# Fitting a helical minibinder to an HxlR-type protein

A surface that mixes charged, polar and nonpolar groups poses a problem of compensation: a partner displaces water from all of them and must offer each something in return. The site on this target, a bacterial HTH hxlR-type domain-containing protein, sets arginines and lysines among amides, aromatic rings, valines and a proline-bearing loop.

Target sequence: MRTKEELPACPVATTVSLIGSKWKLLILRNLRIRSWRFNELKQDLDGISQKVLTDSLRSLEKDGIITRTVYPEIPPRVEYALSPIGKSMEPIILAMETWGKKYQALLSEEK

Starting binder sequence: GREELRKRIQKLRAKINEMLQSGKPSIKDAREAIEDLAKYSDDPDAQKVIKSLYNNAKDFFEDSDDDDPEAFLDLVEVIYDSLKKLKEVL

The 90-residue binder meets the site mainly through helices 3 and 4 and the loop between them. All structures and binding effects described here are predicted by computation, not measured. Each mutant is compared with the parent, the best design up to that point.

## 1. D68W, E70Y and E77H

With D68W, E70Y and E77H, the mutant ranks far lower. In the parent, loop residue D68 and helix 4 residue E70 form salt bridges with target R58, while E77 hydrogen-bonds to the backbone of target F38. Trading these acids for rings plausibly spoils the charge match, but the mutant has no reliably modelled position, and no single edit can be blamed.

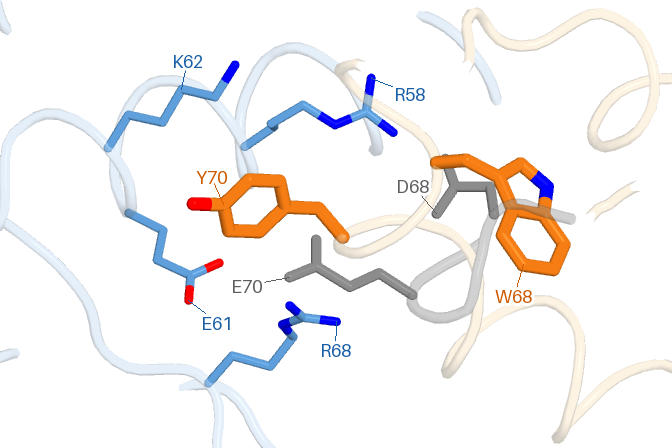
E70Y and D68W near target R58, E61 and R68, with old side chains gray, new ones orange and target residues blue. These views use one predicted model apiece and draw its polar contacts as dashes; the description keeps to bonds found in a majority of the models.

## 2. D81M

D81M gives a poorer predicted binder. The parent's D81, on helix 4, hydrogen-bonds to target N39. Methionine is a weak partner for an amide, which may explain the decline, although its own contacts are uncertain.

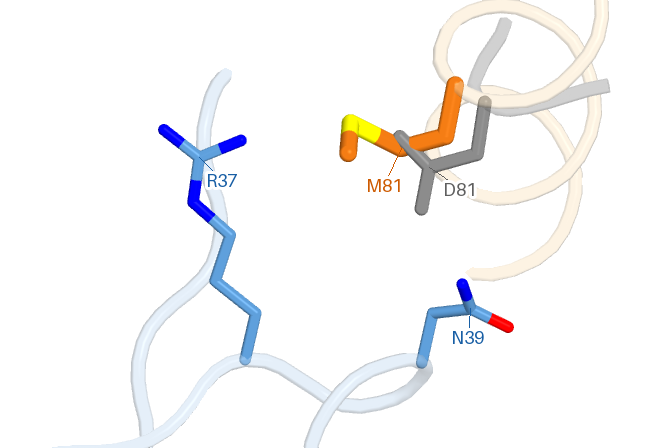
D81M beside target R37 and N39.

## 3. E70Q, L73V and D81I

Combining E70Q, L73V and D81I sends the design far down the ranking. These helix 4 edits remove the charge facing target R58, shorten a leucine resting on target V70, P76 and V78, and withdraw a hydrogen-bond partner from target N39. Any could contribute, and the modelled complex is too uncertain to say more.

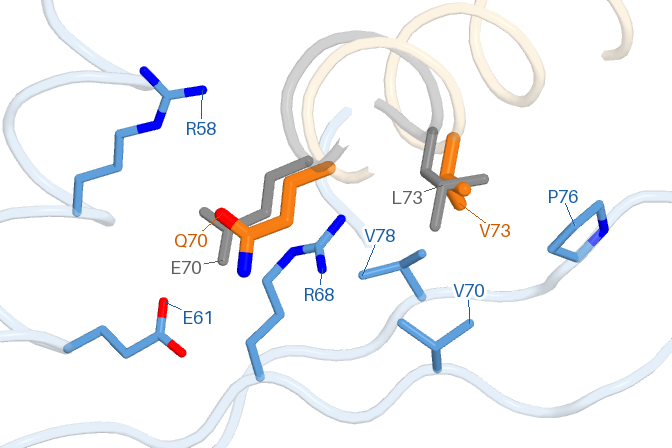
L73V and E70Q with target R58, R68, V70, P76 and V78.

## 4. D74N

The D74N mutant ranks far higher and becomes the parent. On helix 4, D74 lies against target F38 and hydrogen-bonds to target Y80. Asparagine keeps the ring contact, though not the hydrogen bond in this model. Binder E70 gains a salt bridge to target R68 and packing against target R58, and binder E77 settles against target F38.

Asparagine has nearly the shape of aspartate without the charge. A reasonable inference is that a neutral amide costs less to strip of water beside an aromatic ring.

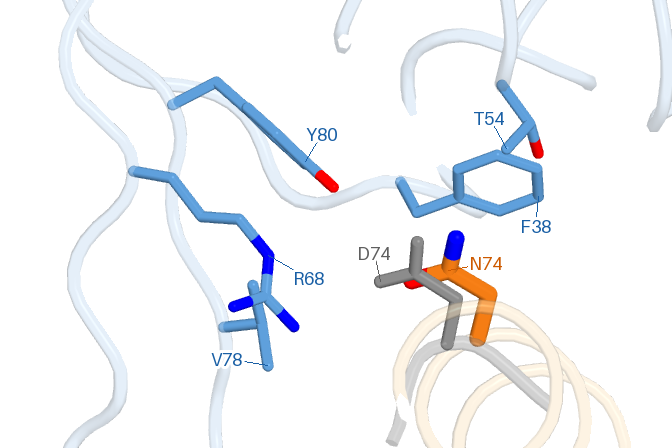
D74N among target F38, T54, R68 and Y80.

## 5. F60N

F60N makes a far poorer predicted binder. From helix 3, the phenylalanine contacts target F38 and Q50, whereas asparagine reaches only Q50. Binder F61 also replaces binder D59 against that glutamine. The likely cost is the loss of nonpolar cover over target F38.

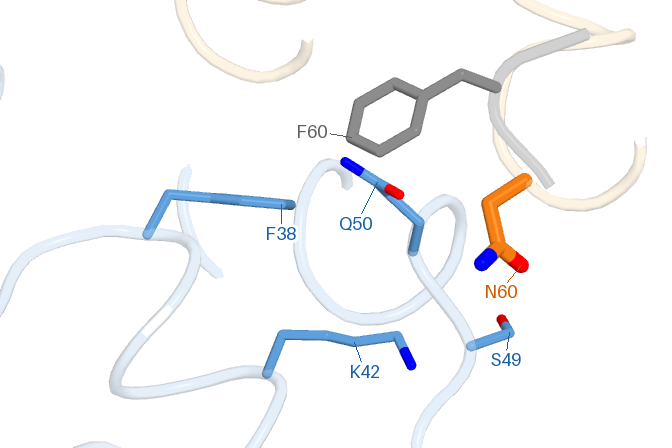
F60N facing target F38 and Q50.

## 6. S64L, N74E and V78A

Together, S64L, N74E and V78A rank far lower. In the parent, loop residue S64 hydrogen-bonds to target Q50, N74 meets target F38, and binder V78 meets target N39. The mutant cannot be placed with confidence. Restoring charge at position 74 may be costly, but the lost hydroxyl and smaller side chain at 78 are also suspects.

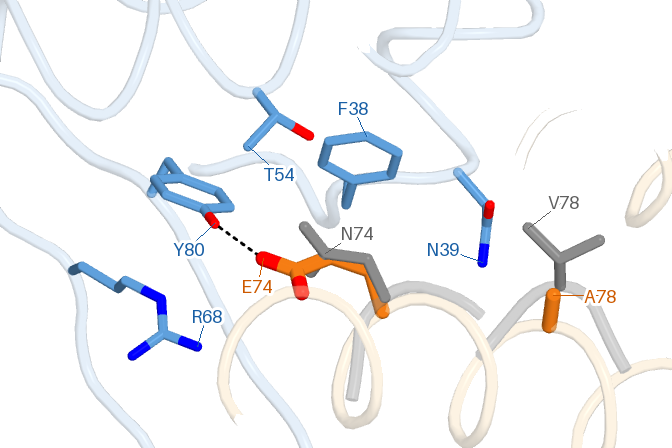
Binder edits N74E and V78A near target F38 and N39.

## 7. E77W

The single edit E77W yields a much poorer predicted binder. The parent's glutamate pairs with target R37 and hydrogen-bonds to the backbone of target F38 and N39. Tryptophan instead lies along target N39, P75, P76 and R77, bonding to the P76 backbone. Binder L20 loses target P76, binder L73 loses target V78, and binder E70 no longer packs against target R58. The ring's new contacts apparently cannot repay those it disrupts.

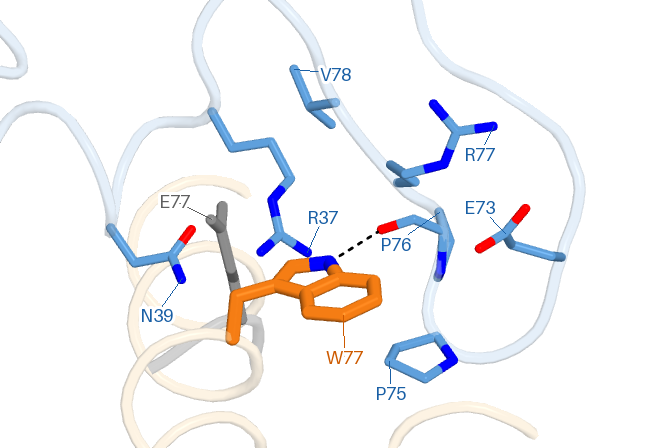
E77W with target R37, N39, P75, P76 and R77.

## 8. E70Q, L73Y and E77V

The mutant carrying E70Q, L73Y and E77V falls far below the parent. It lacks the glutamates that pair with target R58, R68 and R37, and puts a larger ring where leucine fits against target P76 and V78. Lost attraction and crowding are both plausible, with no dependable structure to separate them.

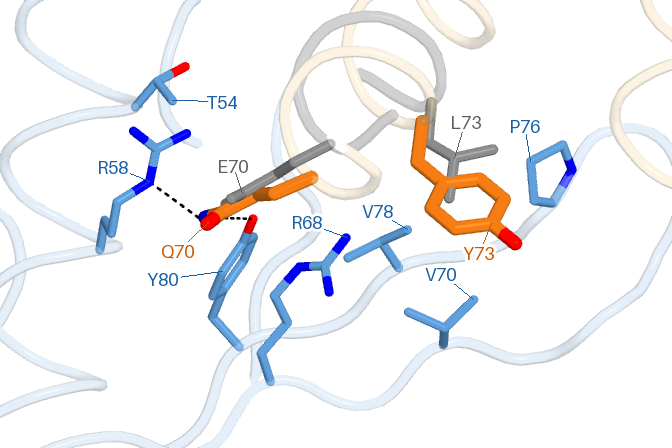
E70Q and L73Y near target R58, R68, P76 and V78.

## 9. D59L, D68E and N74F

D59L, D68E and N74F produce a far poorer predicted binder. In the parent, D59 on helix 3 bonds to the backbone of target Q50, D68 pairs with target R58, and N74 touches target F38. Phenylalanine may be too bulky at 74, but the accompanying edits and an unresolved binding mode leave that a conjecture.

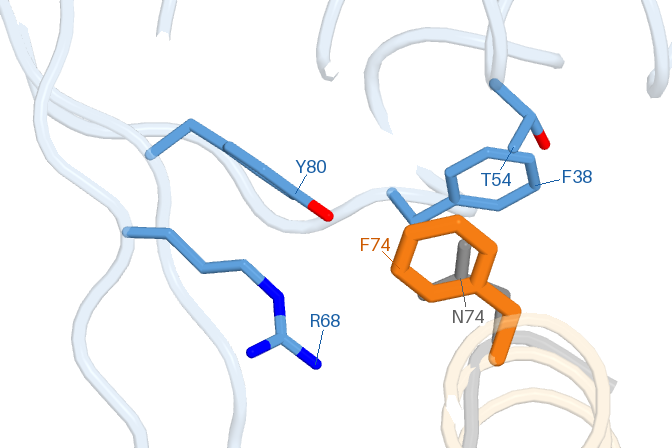
N74F among target F38, T54, R68 and Y80.

## 10. N56Q

N56Q leaves the ranking essentially unchanged and is not kept. This helix 3 asparagine only grazes target K42 and Q43, and glutamine similarly skims target N39 and Q43. Lengthening a peripheral amide seems to matter little.

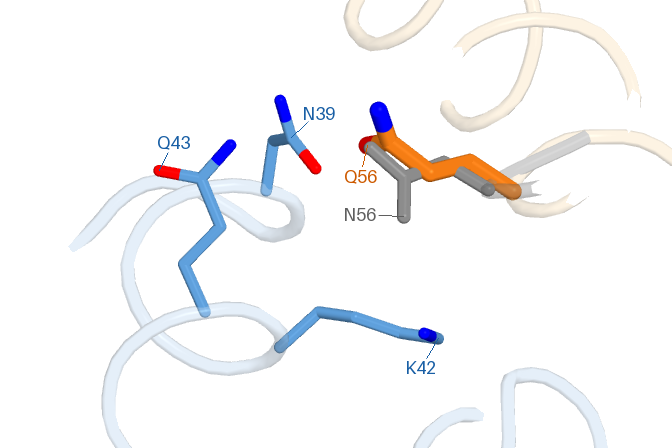
N56Q near target N39, K42 and Q43.

## 11. E70Y

On its own, E70Y ranks about level with the parent, which retains glutamate. The salt bridges to target R58 and R68 disappear, but so does the close approach to like-charged target E61. Tyrosine lies against target T54, R58 and R68 and hydrogen-bonds to target E61 and the backbone of target L57 and R58. Quite different chemistries appear to balance here, suggesting that this edit alone does not explain mutant 1, although the parent differs.

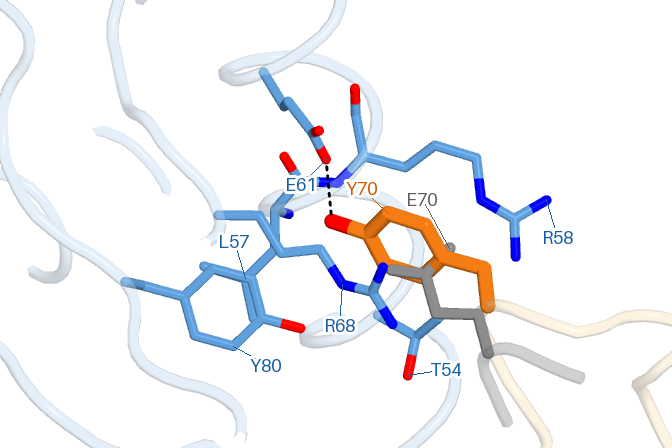
E70Y with target T54, L57, R58, E61 and R68.

## 12. D68W

With D68W alone, the design ranks far lower. The loop aspartate's salt bridge to target R58 is lost, and tryptophan finds no lasting contact with the target. Neighbouring binder D67 takes over the arginine without rescuing the mutant, so the placement of the charge, or the loop's tolerance of bulk, may matter.

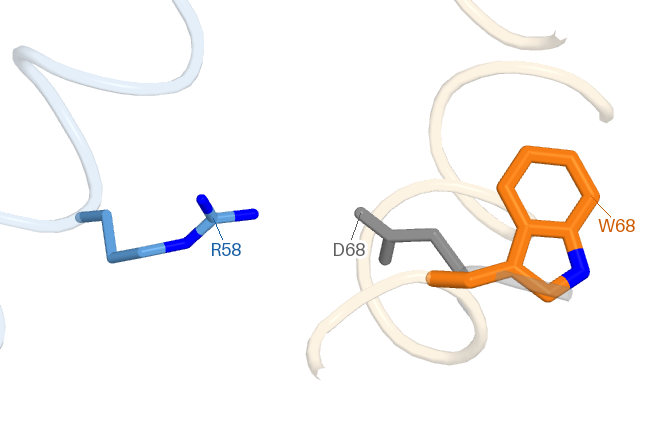
D68W and target R58.

## 13. D63N, S64N and E77D

D63N, S64N and E77D give a better predicted binder, and all three pass into the parent. N63, on helix 3, still touches target K51, and loop residue N64 preserves the hydrogen bond to target Q50. The shorter D77 keeps the salt bridge to target R37 and the bond to the target N39 backbone, but gives up target F38. These contacts do not explain the gain, and no edit can be singled out.

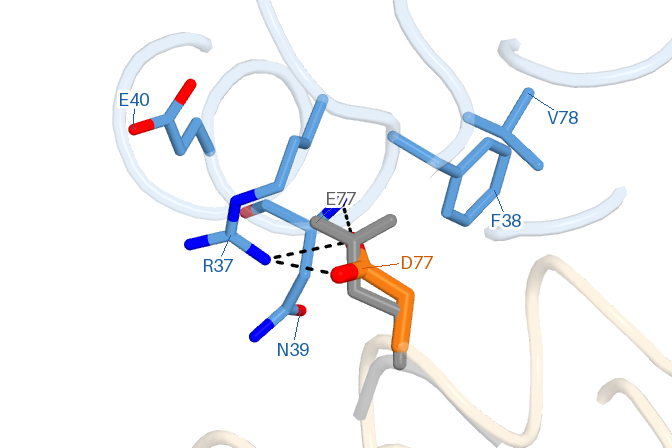
E77D beside target R37, F38 and N39.

## 14. D59Q, D77S and D81N

The combination of D59Q, D77S and D81N ranks far lower. The parent's D77 and D81, a helical turn apart, both form salt bridges with target R37, while D59 lies against target Q50. Removing these charges probably weakens attraction to a basic surface, though the mutant's arrangement on the target is unclear.

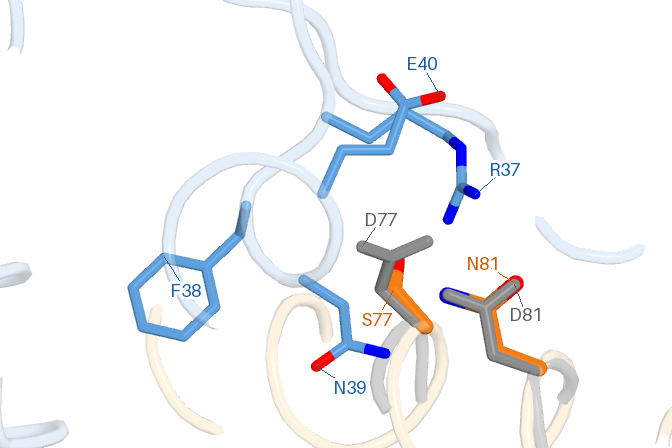
D77S and D81N, overlaid on the parent's pose, near target R37 and N39.

## 15. D59E

D59E ranks higher and is carried forward. Glutamate maintains the contact with target Q50 and adds a salt bridge to target K42, which also gains a hydrogen bond with binder N56. The extra methylene seems to bring the same charge within reach of the lysine.

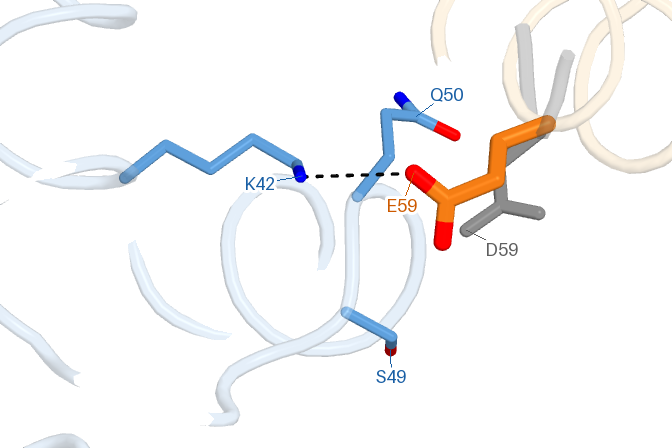
D59E with target K42, S49 and Q50.

## 16. L20R, F60Y and A71L

Introducing L20R, F60Y and A71L makes a much poorer predicted binder. R20, on helix 1, still meets target P76. On helix 4, L71 contacts target T54, where alanine merely brushed target R58. Y60 retains target Q50 but loses target F38, and binder N56, N63 and V76 lose their contacts with target K42, K51 and P75, respectively. The separation from F38 echoes F60N, though the edits are not isolated here.

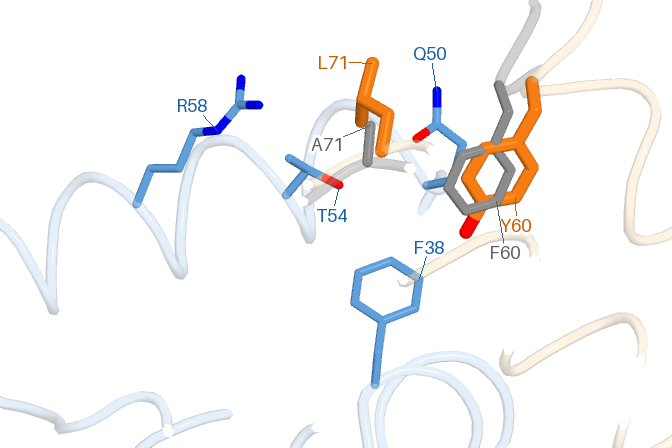
F60Y and A71L near target F38, Q50, T54 and R58.

## 17. E70T

The E70T mutant ranks lower. Threonine touches target R68 but has neither glutamate's salt bridges nor its contact with target R58. Binder E59 also loses its bridge to target K42, while binder V78 gains target F38. Since tyrosine was tolerated, lost charge alone is an unlikely explanation; threonine is probably too short to make substitute contacts.

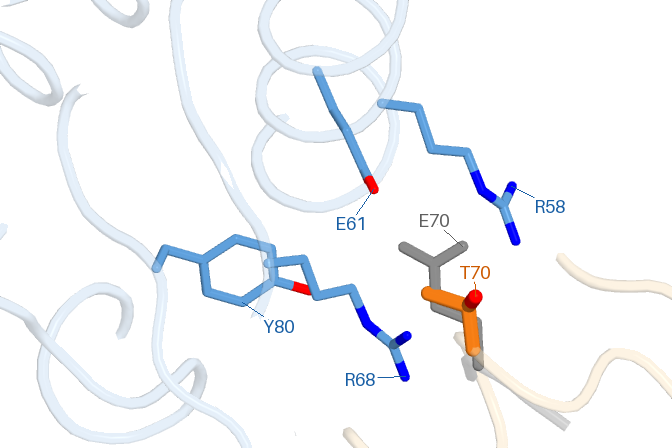
E70T near target R58, E61 and R68.

## 18. D77W

D77W places the mutant far below the parent. It removes the carboxylate that engages target R37 and the target N39 backbone, and no trustworthy binding geometry emerges. As with E77W, a large ring seems a poor replacement for an acid at this position.

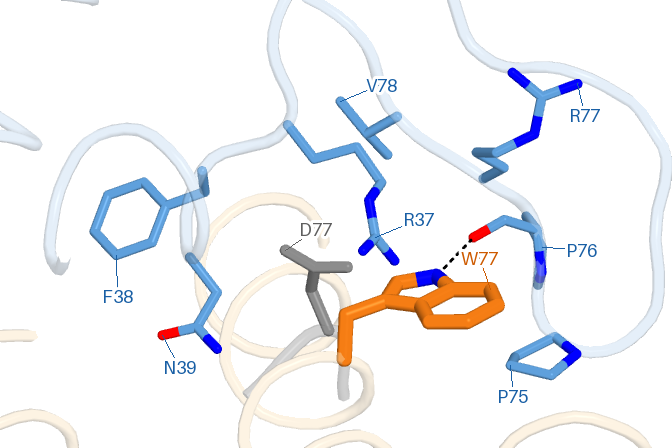
D77W with target R37, N39, P75 and P76.

## What the site asks of a binder

The best design is mutant 15, which carries D59E, D63N, S64N, D74N and E77D. It ranks far higher than the starting design, and its interface is predicted with confidence.

Final binder sequence: GREELRKRIQKLRAKINEMLQSGKPSIKDAREAIEDLAKYSDDPDAQKVIKSLYNNAKEFFENNDDDDPEAFLNLVDVIYDSLKKLKEVL

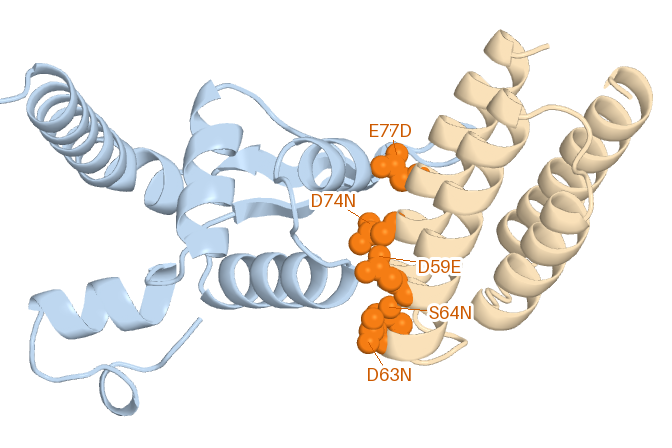
The final complex, with the target pale blue, the binder pale orange and side chains that differ from the start as orange spheres.

The predictions favor uncharged side chains around target F38: phenylalanine at binder position 60 and asparagine at 74, which in the final model also hydrogen-bonds to target Y80. Nearby, binder L20, L73, V76 and Y80 cover the nonpolar patch of target V70, P75, P76 and V78, although no single edit tests their contributions.

Around these contacts, the predictions favor acids of suitable reach: binder E59 for target K42, D68 for target R58, and D77 and D81 for target R37 and N39. Binder position 70 accepts either glutamate or tyrosine, both long enough to engage target R58 and R68. Asparagines at binder 63 and 64 fit beside target K51 and Q50, though their benefit is seen only jointly with E77D.

The predictions disfavor tryptophan at binder 68 or 77, methionine at 81, threonine at 70, a negative charge at 74, and replacements at 60 that lose contact with target F38. The edits that improve predicted binding are all modest ones, adjusting the charge or length of a polar side chain already at the interface.